Mutating a nanobody against a DUF3841 domain-containing protein

The starting design was a 116-residue nanobody set against a DUF3841 domain-containing protein from Bacteroidota. All structures and binding effects here were computed, not observed. Numbering runs sequentially along each chain, without an antibody scheme.

Target: MTLWTIQTIDWYNDFLKKGTIYVSREHIDEYYDFCLFGYNWLRNKMDSSVGKRPFQNCYPIWAWYQYKNSEKKKPDLRAVGFLRKGTRGVRIEIKKKESEVLLSDFMLWQIPYFHHDFIGRNKNERKNFSNKLEKIGMATSHIGKLPKDLRKEMIKSWDRVLDLDFNDRYFTKARKNKRIQATFWSLSIDEVVKVDEFTAR

Starting nanobody: QVQLVESGGGLVQPGGRLRLSCAASGFTLGNANVQWYRQSPGTERELVAAIYPPGPLSDYGDSVKGRFTISRDNAKTTVYLEMNSLKPEDTATYYCSAWDGGKRYWGRGTQVTVSS

The predicted pose of the binder on its target:
């Protein structure tokens, strides 16, 4: 499958020196400590779907499978938000085996990463989970405060982040219109097809 | 505490324009995921637009198909929804929503009515 990863020029130069690159915990910018919970959930999903992490502290490399929609898969370097404005970067086009890649819905990924909410299949499931929270005096949940059963139910619902055909309009959009991300453990020079330099807008 | 106040709704003719505002207080807007939702009587609430921290990266629900634009002004602690080429189907109550520390907050909503 064809993917595009956006990286800084420094990241790319380090990649060229190493020939095969990994991301470790120290390379992850800390926005909030609770975001690491979502990362750990994702890493566990990757272990079971694309192979065990190569080492304990390994984190995913991110790429786009479908940046805008099914007709605009390749990231347009004129778009904003790839890197901090003014940063020199590269768009790296890569070829990966499907078995090495876990695809996810970008909009739904915000939930395990940032929101820690329940992803109900429909309105009835959302209402049912909300009613359970109300019975224990909670409006929305912090994952660390949930009873074990509700926590387990909420984490199980995050499997829908990996279900690209899930399209409930409360959460996300149809597959053809999704931003679809990809994660994998390593990138090798042999997997690179093309590199385009840019300055972030 | 966190407050979200929507404004800018009203009655507009088909093909018209409106700009909705969501004024935020009680949290740091630049670090929040902020969304616009809408709901018509007898329908389910649906996602209209989302804007992600810290920048201008945004997404839109299928039903608005490039007609709407979400933006953020951190200095004014306000999120906007520019609505163009409005259709009768866009008639709904529009809600602003934000996430802070795993908790979701909703505004009271503002009514948009598209009618000739």

The nanobody's N33 (CDR1) and Y52 (CDR2) lay against the target helix carrying F106, Q110, F114 and H115, while W99 (CDR3) rested on target H115 and D117. Its framework reached the target stretch from R169 to N177. Each round's mutations were made on the baseline, the best design up to that point.

Round 1 tried Y52→W, replacing a tyrosine that rested on target F106 and Q110. The computed call was that binding went down. Tryptophan kept both neighbors and binder P56 reached target G81, but binder N33 lost its hydrogen bond to target Q110. The larger ring may have disturbed that nearby pairing.

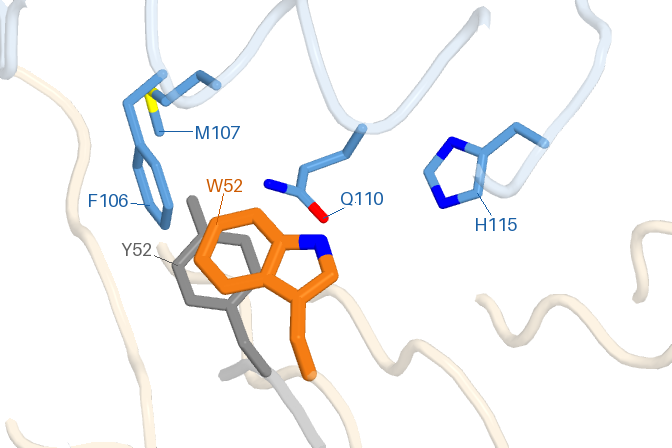
Y52→W beside target F106, M107, Q110 and H115, with the old side chain gray, the new one orange and target residues blue. These views use one predicted model apiece and draw its polar contacts as dashes; the description keeps to bonds found in a majority of the models.

Round 2 tried N33→K + Q35→R + Y52→N + S58→A. N33 had hydrogen-bonded to target Q110 and H115, Q35 had grazed H115, Y52 had lain on F106 and Q110, and the S58 backbone had bonded to R179. The model suggested far lower affinity. No reliable placement emerged, so the cause could not be assigned, though losing an aromatic ring and adding long cations beside the helix were plausible contributors.

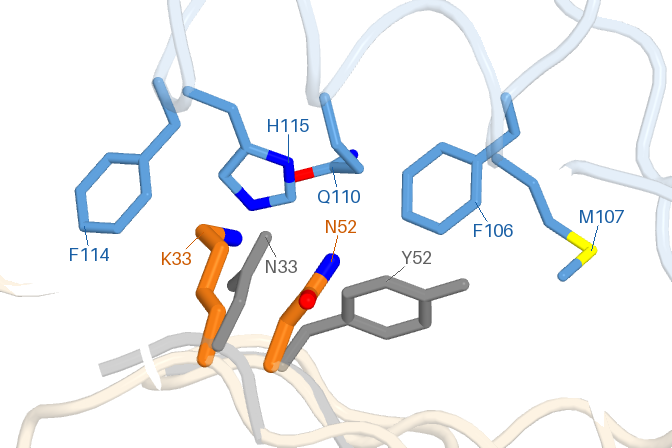
N33→K and Y52→N overlaid on the baseline pose, near target F106, Q110, F114 and H115.

Round 3 tried G30→L + N33→Y + Y52→W + L57→I. G30 had no lasting contact, N33 and Y52 held the target helix, and L57 touched target F106. Carrying these, the nanobody was predicted to be a much weaker binder. W52 added contact with target F114 and a hydrogen bond to Q110, and I57 reached G81, but Y33 made neither of asparagine's hydrogen bonds. Extra packing perhaps could not replace that polar fit.

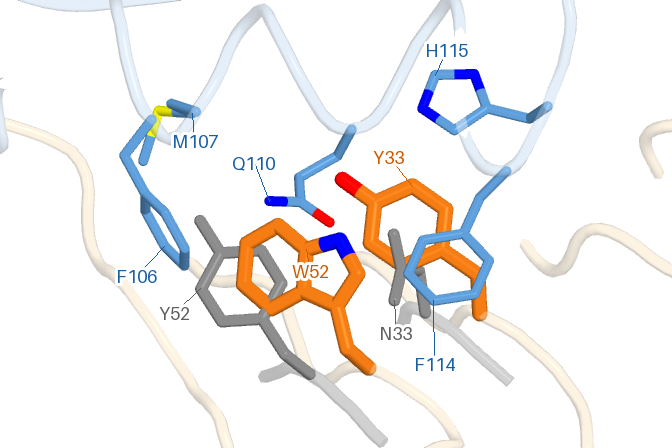
Y52→W and N33→Y with target F106, Q110, F114 and H115.

Round 4 tried Y52→R alone, again at the ring lying on target F106 and Q110. My read of the prediction was a large loss in affinity. The variant found no dependable pose. A flexible, charged side chain was probably a poor substitute for a flat ring against phenylalanine.

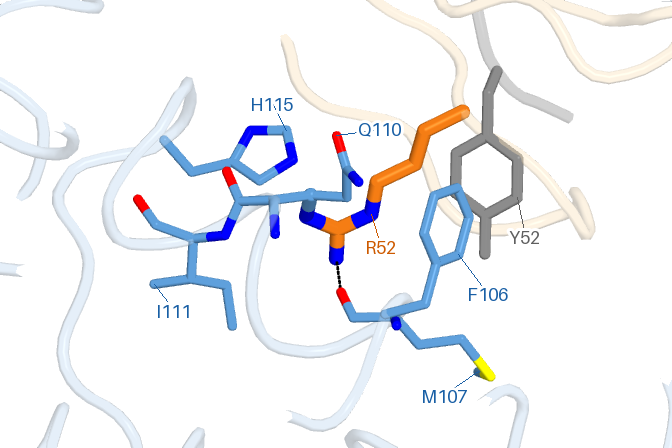
Y52→R with target F106, M107, Q110, I111 and H115.

Round 5 tried G102→S in CDR3, where glycine had brushed target H115, T140 and S141. With it included, the nanobody was expected to underperform the baseline badly. Serine only grazed target H142, and binder R104 lost its hydrogen bond to target Y170. The loop may have shifted, though the contacts hardly explained so large a drop.

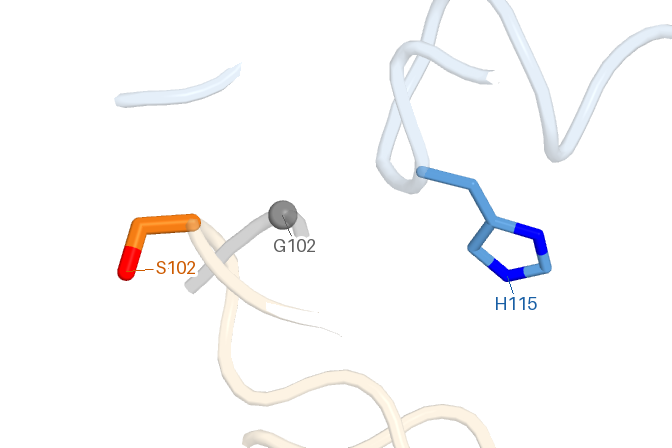
G102→S near target H115.

Round 6 tried N33→E + L57→Q + D59→M + G102→H. N33 had bonded to target Q110 and H115, L57 had touched F106, D59 had formed salt bridges with K173 and R179, and G102 had made only glancing contacts. Introducing these sharply decreased predicted affinity. The nanobody adopted a different pose, with E33 still bonded to target H115 but M59 merely skimming D117. Losing the salt bridges may have helped unseat it.

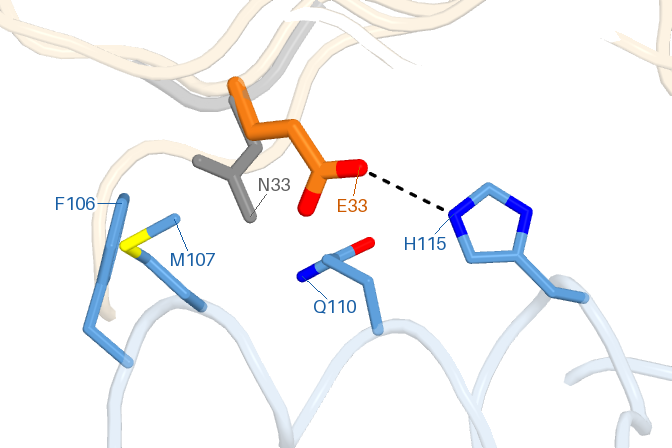
N33→E with target F106, M107, Q110 and H115, the baseline superimposed on the variant's pose.

Round 7 tried N33→T + Y52→H + P56→M + D59→E. The old residues had engaged the target helix through N33 and Y52, target V80 through P56, and target K173 and R179 through D59. The modelled call was binding far down. The pose changed again, putting H52 and M56 against target M107. E59 made no salt bridges despite keeping the charge, although no single mutation could be blamed.

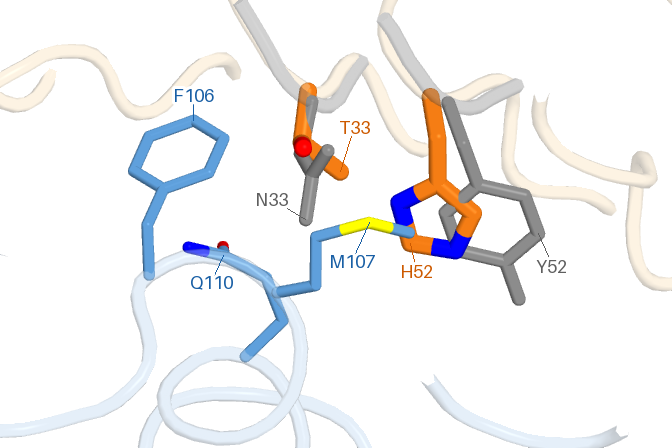
N33→T and Y52→H with target F106, M107 and Q110, the baseline superimposed on the variant's pose.

Round 8 tried P56→G, removing the CDR2 proline that leaned on target V80. The model suggested higher affinity than before, and this became the baseline. Glycine scarcely touched V80, and binder N33 lost its packing against target H115, but binder L57 gained target W64, Y67 and R179. A freer backbone probably let the neighboring leucine settle among those side chains.

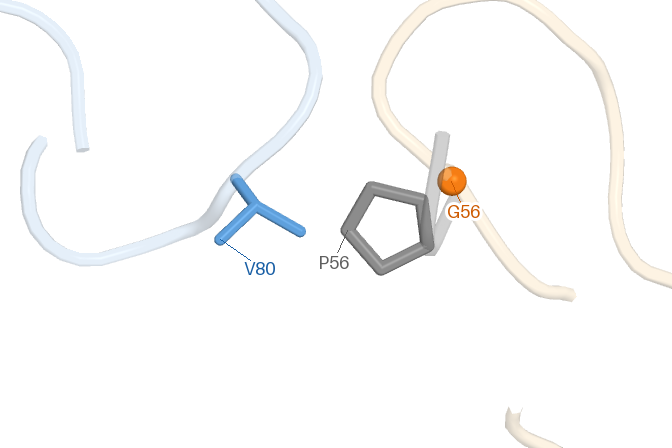
P56→G beside target V80.

Round 9 tried P53→V + L57→I + D100→W + G102→P. P53 had no steady partner, L57 sat among target W64, Y67, F106 and R179, D100 hydrogen-bonded to target Y32, and G102 skimmed F34, F114, H115 and S141. Carrying these, the nanobody was predicted to be a stronger binder, and the whole set was kept. V53 now met target F114, and P102 nestled against F34, H116 and H142. I57 gave up target Y67, while W100 only brushed Y32 and F114. Binder W99 lost target F114, and binder R104 lost a salt bridge to target D117. The new nonpolar contacts plausibly outweighed the losses, but credit belonged to the group.

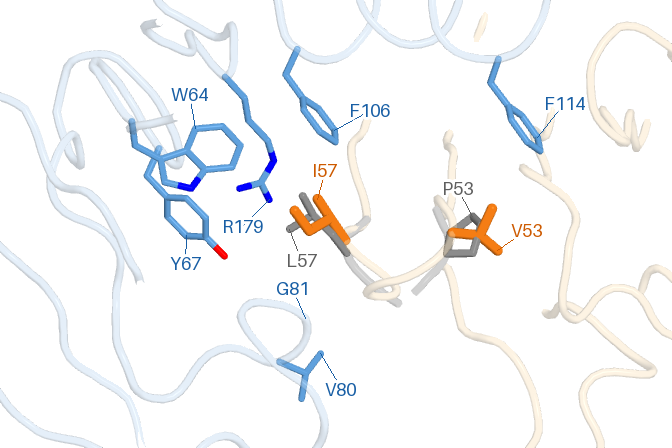
L57→I and P53→V with target W64, Y67, F106, F114 and R179.

Round 10 tried Q35→D + Y52→E + S58→D + R104→F. The old residues had touched, respectively, target H115 (lightly), F106 and Q110, R179, and Y170. My read of the model was a steep loss in affinity. No convincing complex formed. Burying acids at the interface or losing the R104 hydrogen bond could have been responsible.

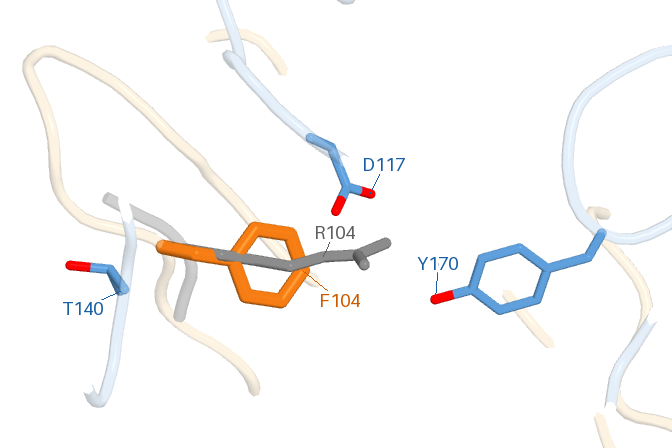
R104→F overlaid on the baseline pose, near target D117, T140 and Y170.

Round 11 tried Y52→F + S58→T + G101→K + K103→V. Y52 had rested on target F106 and Q110, the S58 backbone had bonded to R179, G101 had grazed F34, F114 and H115, and K103 had grazed T140. With these included, the nanobody was expected to fall well short of the baseline. F52 and T58 kept their contacts and K101 met target F34, but binder Y37 lost its hydrogen bond to the target Y170 backbone. Those modest changes left the size of the drop unexplained.

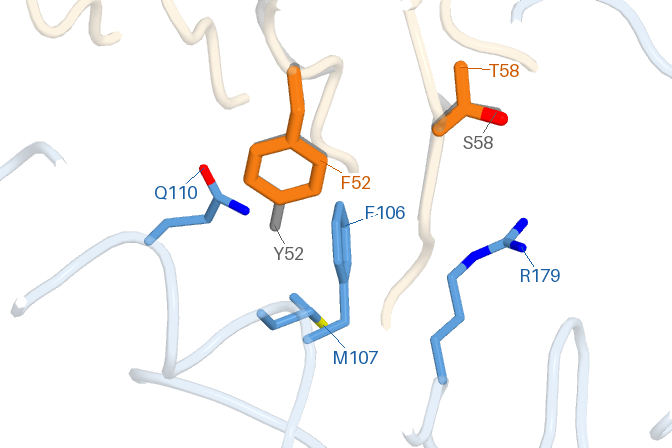
Y52→F and S58→T with target F106, M107, Q110 and R179.

Round 12 tried G101→K by itself, at the glycine skimming target F34, F114 and H115. Introducing it decreased predicted affinity, though less than the previous set had. Lysine lay against target Y32 and F34, and binder W99 gained a hydrogen bond to target H115. However, binder V53 lost target F114 and binder P102 lost target F34, suggesting that the long side chain displaced more useful packing.

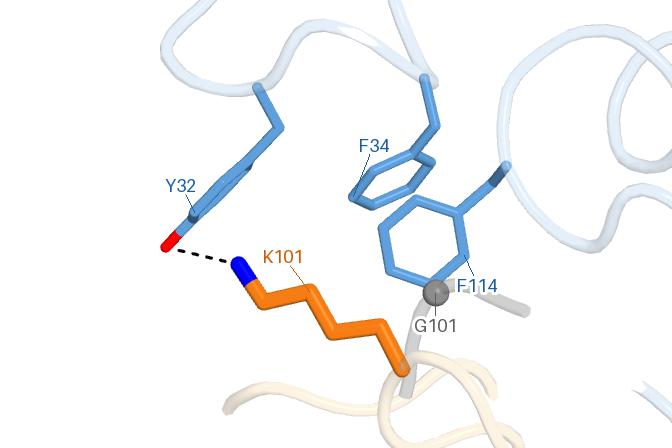
G101→K with target Y32, F34 and F114.

Round 13 tried Y52→R + G55→N + I57→V + P102→S. Y52 and I57 had shared target F106, G55 had brushed V80 and G81, and P102 had sat against F34, H116 and H142. The computed call was binding sharply down. The variant could not be placed with confidence, consistent with the earlier results for arginine at 52 and serine at 102.

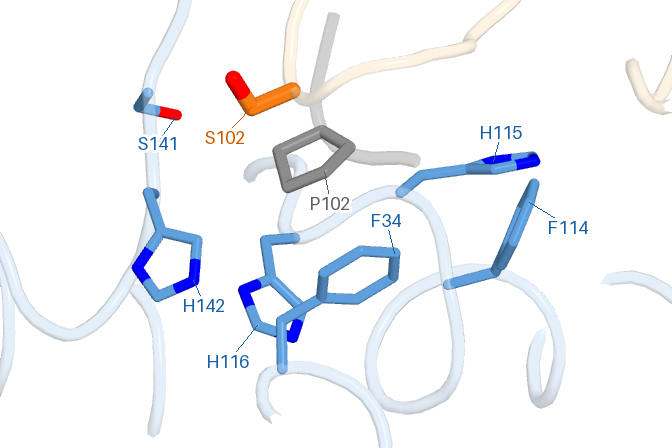
P102→S overlaid on the baseline pose, near target F34, H116 and H142.

Round 14 tried N31→I + N33→Y + G55→M + K103→T. N33 had hydrogen-bonded to target Q110 and H115, while the others had only light contacts, with F114, V80 and G81, and T140 respectively. The model suggested much lower affinity. No trustworthy pose resulted. Replacing N33 was again a suspect, though not an isolated one.

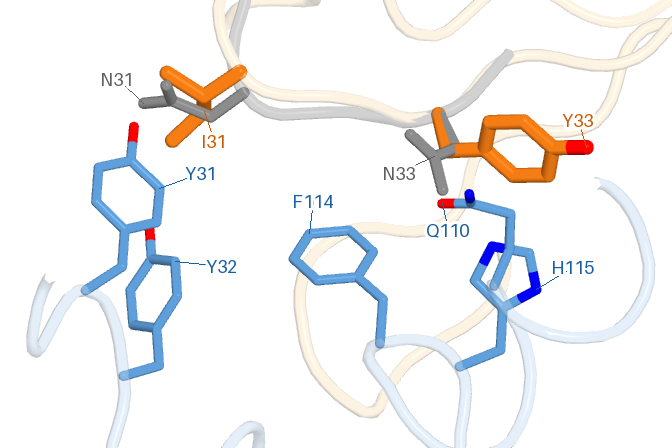
N33→Y and N31→I overlaid on the baseline pose, near target Y32, Q110, F114 and H115.

Round 15 tried I57→L, where isoleucine had rested against target W64, F106 and R179. Carrying it, the nanobody was predicted to bind about as well as the baseline, which stayed in place. Leucine kept those neighbors and regained target Y67. Either isomer seemed to suit the site, so L57→I probably contributed little in round 9.

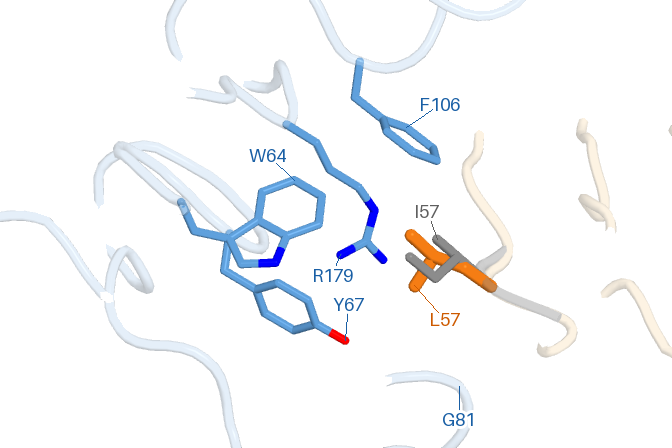
I57→L with target W64, Y67, G81, F106 and R179.

The best design overall came from round 9 and carried P53→V + P56→G + L57→I + D100→W + G102→P. It was predicted to bind far better than the start, with a confidently modelled interface.

Final nanobody: QVQLVESGGGLVQPGGRLRLSCAASGFTLGNANVQWYRQSPGTERELVAAIYVPGGISDYGDSVKGRFTISRDNAKTTVYLEMNSLKPEDTATYYCSAWWGPKRYWGRGTQVTVSS

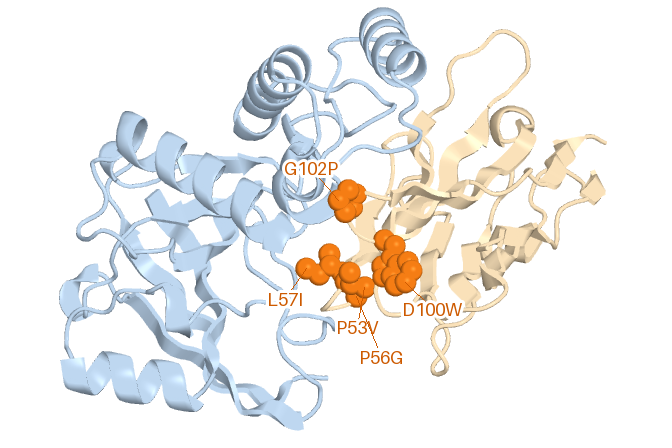
The final complex, with the target pale blue, the nanobody pale orange and side chains that differ from the start as orange spheres.

For this target, the predictions favored tyrosine at binder position 52, against target F106 and Q110, with asparagine at 33 hydrogen-bonding to target Q110 and H115. The evidence for N33 came only from combined mutations. They also favored glycine at binder 56 and leucine or isoleucine at 57, next to target W64 and F106. Binder V53 on target F114 and binder P102 on target F34, H116 and H142 were supported as part of a group that included W100.

The polar side of the modelled interface relied on binder acids facing target bases: D59 with K173 and R179, E46 with R169, and E44 with R126. Binder Y37 and R104 held target Y170, binder L47 and W99 lay on target M107 and H115 respectively, and binder D62 bonded to target N177, though none of these positions was tested alone. The predictions argued against tryptophan or arginine at binder 52, lysine at 101 and serine at 102, and against adding contacts at the expense of the existing hydrogen bonds and packing along the target helix.